# Mutating a nanobody against a bacterial DM2 domain-containing protein

Target sequence: MAKKSTTSTTRKPNAALMKPVQPDEALAKIVGSTPLPRGELTKKLWDYIKKHKLQDETKKTNINADENLKVVFGGKKQVTMFEMTKLVSGHVK

Starting nanobody: EVQVVESGGGLVQPGGSLRLSCAASGFILGGYDRWVGWYRQAPGNQHERVAIIFGEDIIDYPDSVKGRFTISRDNAKNTGYLQMNSLKSEDTAVYYCAAQDLAYESEKYWGQGTQVTVSS

Computed backbone of the complex, before any changes:
Amino acid sequence: MAKKSTTSTTRKPNAALMKPVQPDEALAKIVGSTPLPRGELTKKLWDYIKKHKLQDETKKTNINADENLKVVFGGKKQVTMFEMTKLVSGHVK
Amino acid sequence: EVQVVESGGGLVQPGGSLRLSCAASGFILGGYDRWVGWYRQAPGNQHERVAIIFGEDIIDYPDSVKGRFTISRDNAKNTGYLQMNSLKSEDTAVYYCAAQDLAYESEKYWGQGTQVTVSS
């Protein structure tokens, strides 16, 4: 729990986000099976959501599941984008 | 060290406008798995979220402020804004800027709050 220096680049102390993660079989149907950094994974996820119009029309922070996302959402038909971020983390290695 | 600092609060008449600013340091407000938002708390109430930007461009408001409040973010200045129009007495509260990096499950970063008072 050492205090981080402010003299280095801001990325080095938090480099875990840049390390590629491996999508599991369920998530790979949305973002592909190639390992990628978490930020890139999330970008592909939102590209999928927008392409398939899965963002709720009324409450834009809610995501409606299609058949592929429903597996990632643990069977839920709708989750908030906060819940989605946590659920997706359970589908990477 | 992460800091978010609010400014722009004050006393305004009903129907008036205020613009709040949230200057961040040690934390980049723009990003795919992070959010910046505005919350308010009136005495005796819990925090209520009144605006949020999630990721690049996902913006939401509760019905109580929709159409009157506008959140924005200037990534070059690393600063968030809340434009509040058509203010009502029920908008009186302490307003807080908040942000979080959900990919790292960071703690929420809160500012000190800025008082907004709408009174005739």

The site on this DM2 domain-containing protein spans helices and loops. The target's helices present hydrophobic Leu17, Trp46, Met81 and Phe82 along with basic Arg38 and Lys50, while one loop supplies Gln55, Lys60 and Thr61.

All structures and outcomes here are computational predictions, plausible but not measured by experiment. Each design mutates the reference, meaning the best nanobody so far. Numbering is sequential along each chain, and residues belong to the nanobody unless marked as the target's.

## Design 1

What does I52L+D60T, in CDR2, do to the starting nanobody?

Result: The score is essentially unchanged, so the start remains the reference. Neither version can be placed reliably on the target, leaving no contacts to compare.

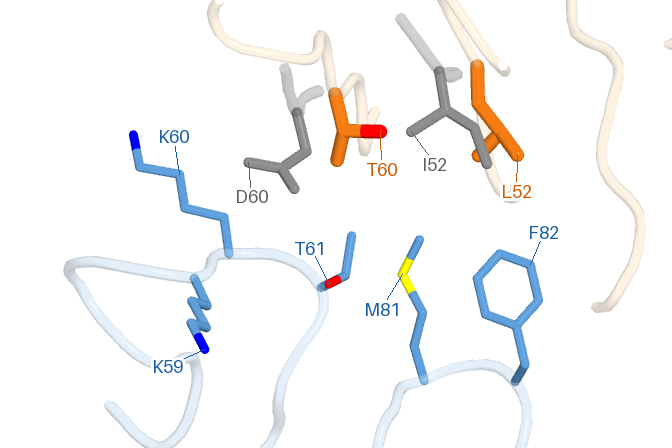
I52L+D60T near target Lys60, Thr61 and Phe82, with old side chains gray, new ones orange and target residues blue. Throughout, dashed lines are the polar contacts of just the one model drawn; the text follows the consensus of the predictions, so the two can differ.

## Design 2

How does I52Y+A103G, spanning CDR2 and CDR3, compare?

Result: It underperforms in silico. One loop gains an aromatic ring and the other flexibility, but without a dependable pose the cause is unclear.

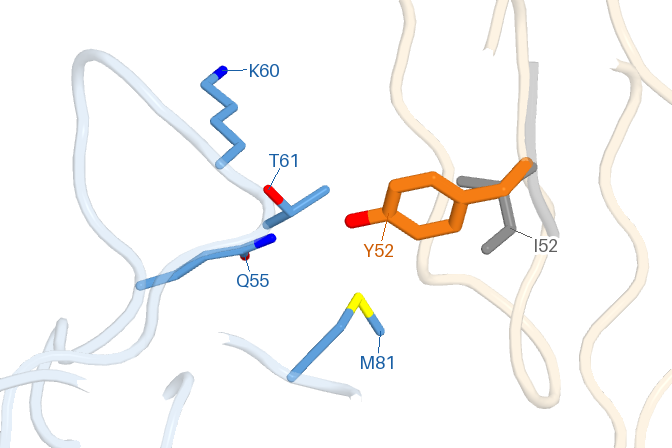
I52Y near target Lys60, Thr61 and Met81, with the old binder overlaid on the new pose.

## Design 3

What follows from placing two tyrosines in CDR2 with F54Y+I59Y?

Result: The pair is expected to hurt. Placement remains uncertain, so contacts offer no explanation.

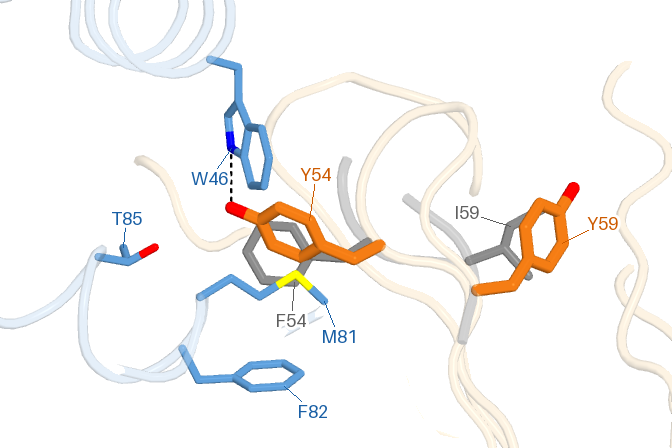
F54Y+I59Y with target Trp46, Met81 and Phe82.

## Design 4

How does a more polar CDR2, through G55N+I58E, fare?

Result: It outperforms the start in silico and becomes the reference. A credible pose emerges, with Asn55 against target Trp46 and Glu58 forming a salt bridge to target Lys50. Pairing a carboxylate with this lysine plausibly helps anchor the loop, although either mutation could account for the gain.

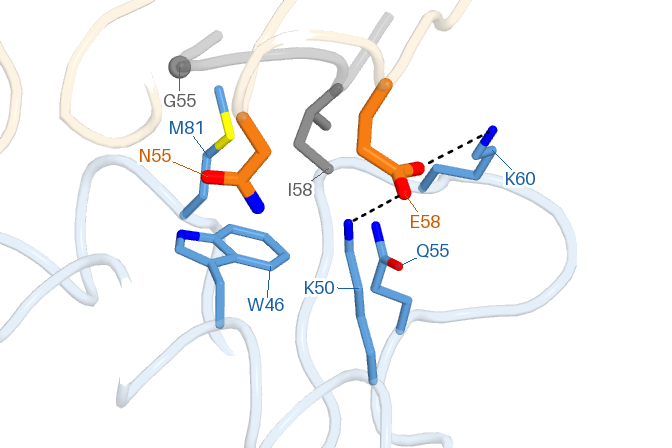
G55N+I58E with target Trp46, Lys50 and Gln55.

## Design 5

What is the effect of D60N+Y104V, in CDR2 and CDR3?

Result: This design is far inferior by the score. In the reference, Asp60 hydrogen-bonds to the backbone of target Lys60, and Tyr104 rests on target Leu17. With the charge and the ring both removed, the pose becomes unreliable.

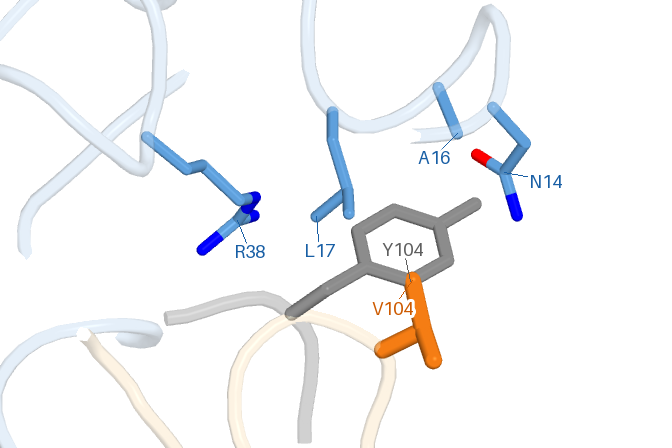
Y104V with target Leu17 and Arg38.

## Design 6

What happens when E58I+K108I replaces two charges with isoleucines?

Result: It is expected to hurt greatly. The pose is no longer well defined. Lys108 in CDR3 has no consistent target partner, so losing the salt bridge from Glu58 to target Lys50 is the likelier cause.

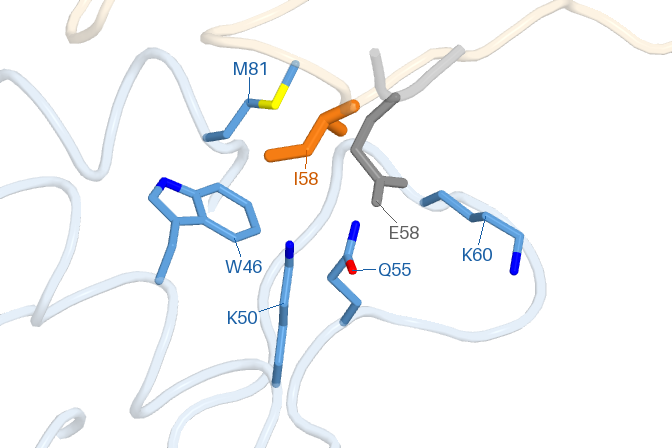
E58I with target Trp46, Lys50 and Gln55.

## Design 7

Where does E58I+Y104L stand against the reference?

Result: It is inferior by the score. Aliphatic side chains replace the acid paired with target Lys50 and the ring against target Leu17, and the model cannot settle on a placement.

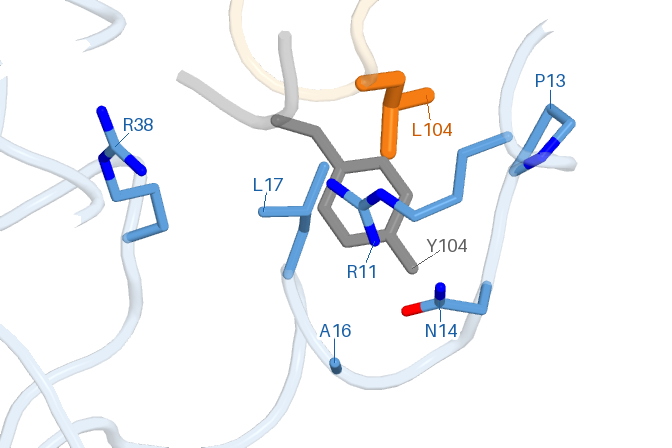
Y104L with target Ala16, Leu17 and Arg38.

## Design 8

What does D60E+Q100V, in CDR2 and CDR3, do?

Result: In silico, it underperforms. The pose again turns uncertain. Gln100 only grazes target Phe82, whereas Asp60 bonds to the backbone of target Lys60. Glutamate keeps the charge but may be too long for that bond.

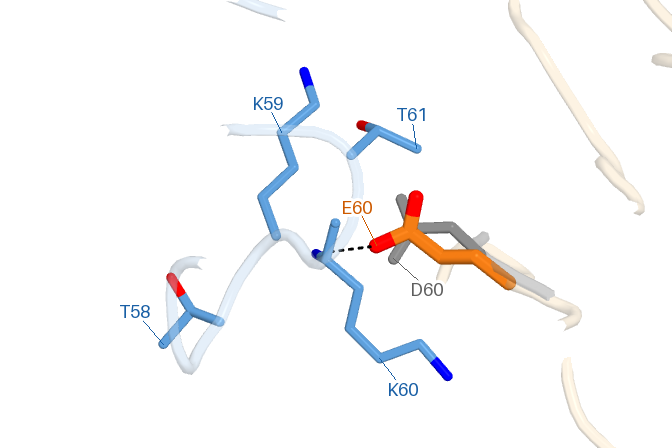
D60E with target Lys59, Lys60 and Thr61.

## Design 9

What comes of removing a CDR1 side chain with D33G?

Result: The mutation is expected to help greatly and is carried forward. Asp33 lies against target Thr42, while Gly33 only brushes target Thr42 and Trp46. Hydrogen bonds appear from Glu58 to target Gln55 and from the Leu102 backbone to target Thr85, although Tyr32 loses its contact with target Lys43. Glycine may spare a partly buried charge or free the backbone, letting neighboring loops settle.

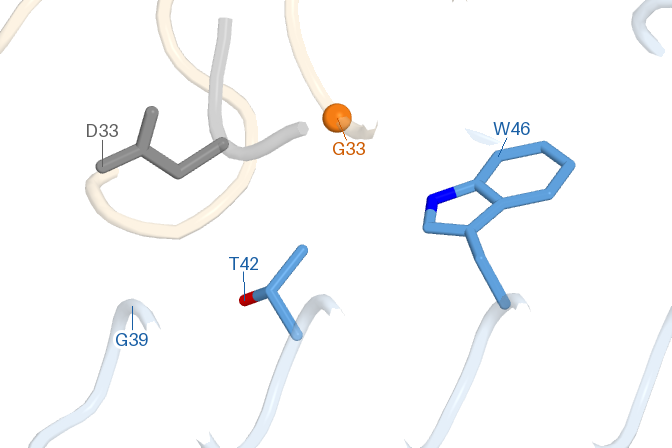
D33G with target Gly39, Thr42 and Trp46.

## Design 10

How do two asparagines, Y32N+D60N, perform?

Result: They underperform in silico. In CDR1, Tyr32's packing against target Trp46 gives way to glancing contacts. Asn60 stays near the target loop but lacks Asp60's hydrogen bond to it. Either loss could matter.

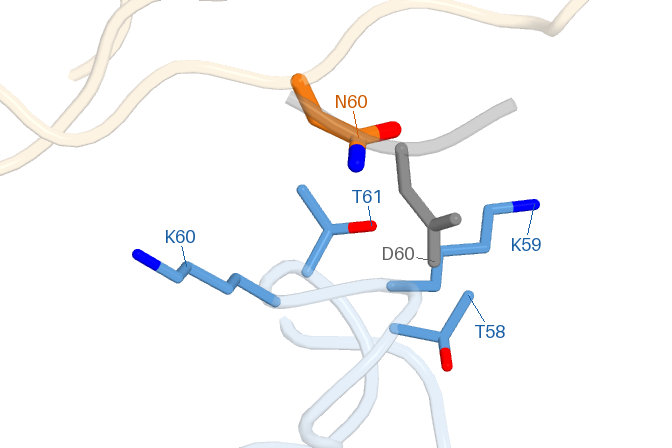
D60N with target Thr58, Lys59 and Lys60.

## Design 11

What is expected of E58I+Y104S?

Result: By the score, it is far inferior. Ile58 contacts target Trp46, Gln55 and Lys60 but cannot make glutamate's salt bridge or hydrogen bond. Ser104 still touches target Leu17, yet loses the bond to its backbone and the contact with target Arg38. Ile52 and Phe54 also part from target Thr61, and gains elsewhere apparently do not compensate.

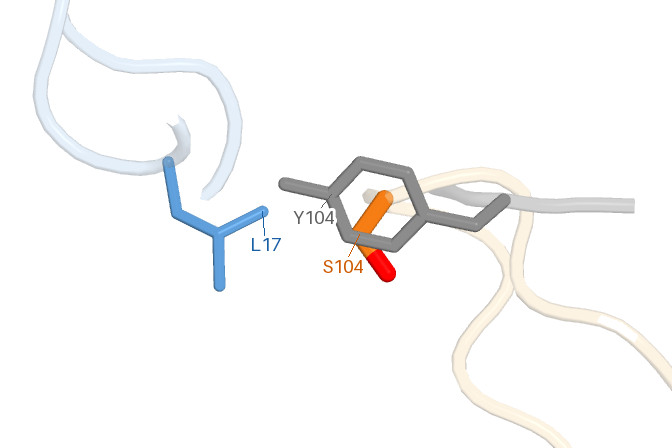
Y104S beside target Leu17, with the old binder overlaid on the new pose.

## Design 12

How does Y32E+L102S, making CDR1 and CDR3 more polar, compare?

Result: The pair is expected to hurt. Tyr32 sits against target Trp46 and Leu102 against target Met81 and Phe82, while their replacements make only faint contacts. The pose shifts, and a new salt bridge from Asp60 to target Lys59 seems a poor trade for that hydrophobic packing.

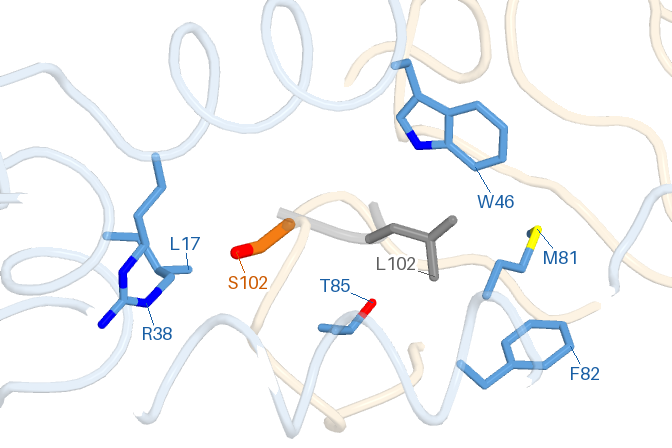
L102S with target Met81, Phe82 and Thr85.

## Design 13

What does L102V do on its own?

Result: Valine is inferior by the score. It meets target Thr85 but gives up leucine's packing with target Met81 and Phe82. The pose shifts, costing contacts at Ile52, Ala103 and Tyr104. Since both side chains are hydrophobic, leucine's reach and shape probably matter.

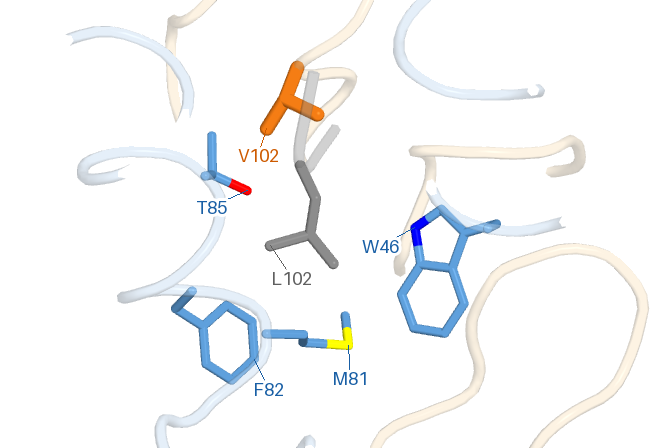
L102V with target Trp46, Met81, Phe82 and Thr85.

## Design 14

How does E58I+Y104L fare now that the reference carries Gly33?

Result: It underperforms by a wide margin in silico. Ile58 trades the polar bonds to target Lys50 and Gln55 for packing. Leu104 keeps contact with target Leu17 but not the hydrogen bond. The pose shifts, and the Leu102 backbone loses its bond to target Thr85.

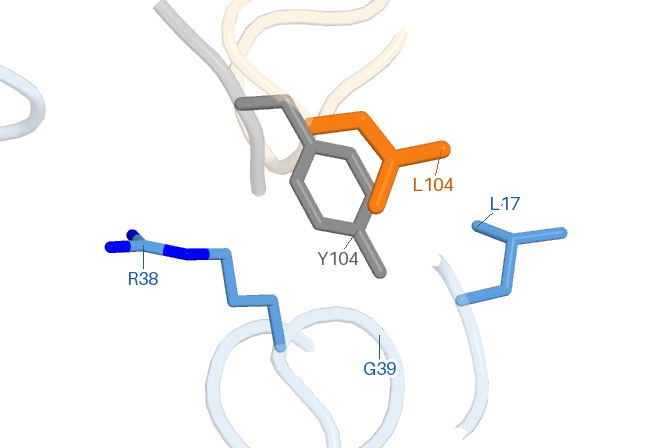
Y104L with target Leu17, Arg38 and Gly39.

## Design 15

What is the outcome of I59L+L102H?

Result: These mutations are expected to hurt. Position 59 hardly engages the target either way. His102 lies against target Leu17 instead of target Met81 and Phe82, in a shifted pose, suggesting that its polar ring suits that patch less than leucine does.

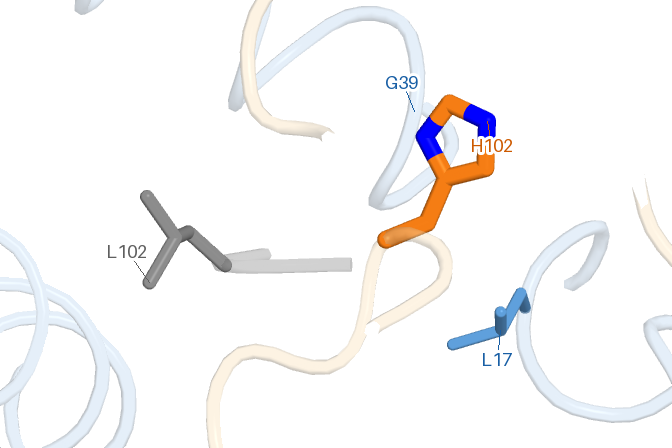
L102H near target Leu17 and Gly39, with the old binder overlaid on the new pose.

## Design 16

What happens with the adjacent CDR3 mutations Y104A+E105Q?

Result: The design is superior by the score and becomes the reference. Ala104 still touches target Leu17, without tyrosine's hydrogen bond or its contact with target Arg38. Gln105 exchanges glutamate's salt bridge to target Lys86 for hydrogen bonds to target Arg38 and Ser89. Tyr32 regains target Lys43, and Leu102 now rests against target Thr85 instead of bonding to it. Removing the ring may make room for glutamine, but the two effects cannot be separated.

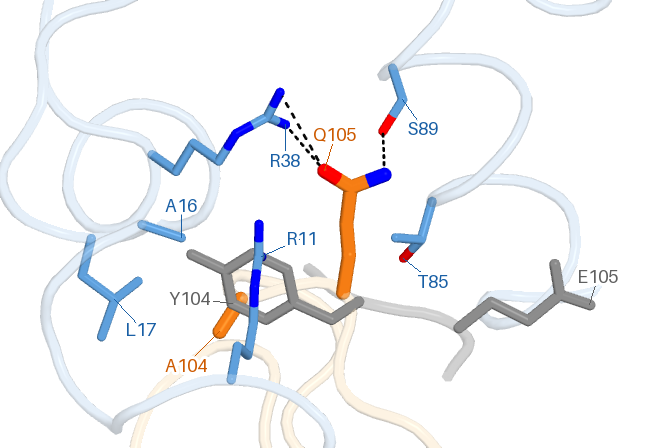
Y104A+E105Q near target Leu17, Arg38 and Ser89, with the old binder overlaid on the new pose.

## Design 17

How does I52Y+E58L, in CDR2, compare?

Result: It is expected to hurt severely. No reliable pose remains. Tyrosine may crowd the space where Ile52 meets target Thr61 and Phe82, while leucine cannot reproduce Glu58's bonds to target Lys50 and Gln55.

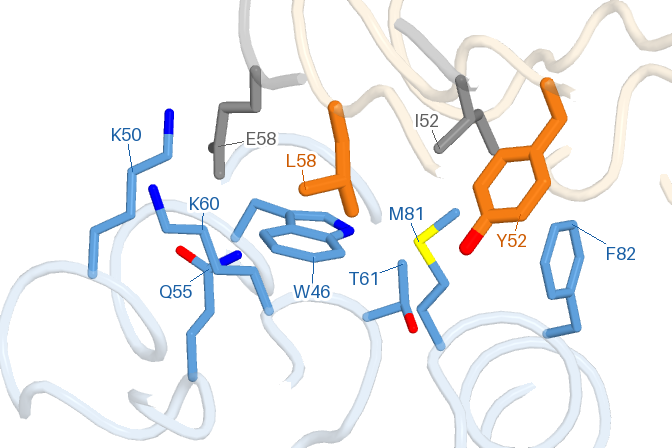
I52Y+E58L with target Lys50, Gln55, Thr61 and Phe82.

## Design 18

What does E58T+I59Y do in the same loop?

Result: In silico, it underperforms heavily. Thr58 touches target Lys60 but makes neither of glutamate's bonds, and Tyr59, like isoleucine, only skims that lysine. Leu102 loses target Met81. Asp57 takes over the salt bridge to target Lys50, which suggests that pairing this charge is not enough by itself.

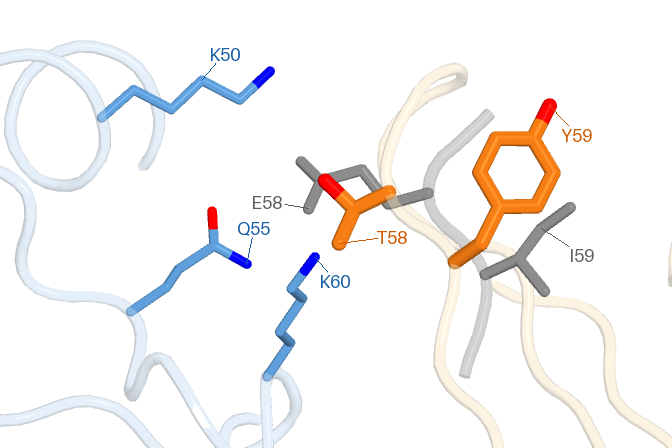
E58T+I59Y with target Lys50, Gln55 and Lys60.

## What this target wants

The best nanobody is design 16, carrying D33G+G55N+I58E+Y104A+E105Q. It is far superior to the start by the score, and its interface is predicted with moderate confidence.

Final sequence: EVQVVESGGGLVQPGGSLRLSCAASGFILGGYGRWVGWYRQAPGNQHERVAIIFNEDEIDYPDSVKGRFTISRDNAKNTGYLQMNSLKSEDTAVYYCAAQDLAAQSEKYWGQGTQVTVSS

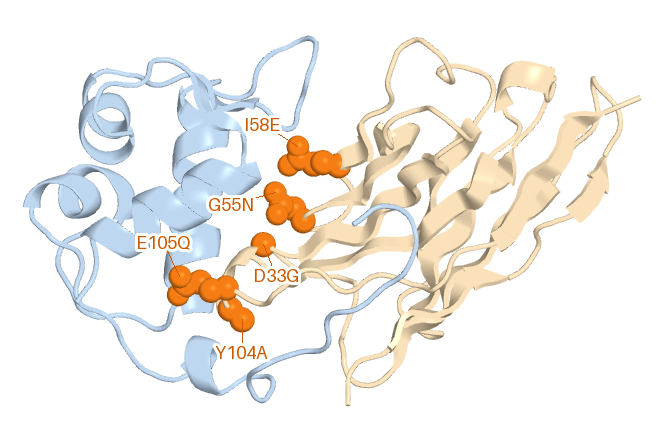
The final complex, with the target pale blue, the nanobody pale orange and side chains that differ from the start as orange spheres.

The predictions favor a hydrophobic center with polar bonds around it. Leu102 and Trp35 cover target Met81 and Phe82, assisted by Ile52 and Phe54, while Tyr32, Phe54 and Asn55 meet target Trp46. Glutamate at 58 reaches both target Lys50 and Gln55, and aspartate at 60 bonds to the backbone of target Lys60. Glycine is favored at 33, as is alanine at 104 together with glutamine at 105.

The predictions disfavor shorter or polar replacements for Leu102, aliphatic residues or threonine at 58, asparagine or glutamate at 60, tyrosine at 52, and loss of the ring at 32. Only Gly33 over aspartate and Leu102 over valine rest on single mutations. The other preferences are inferred from pairs, with Glu58 supported most repeatedly.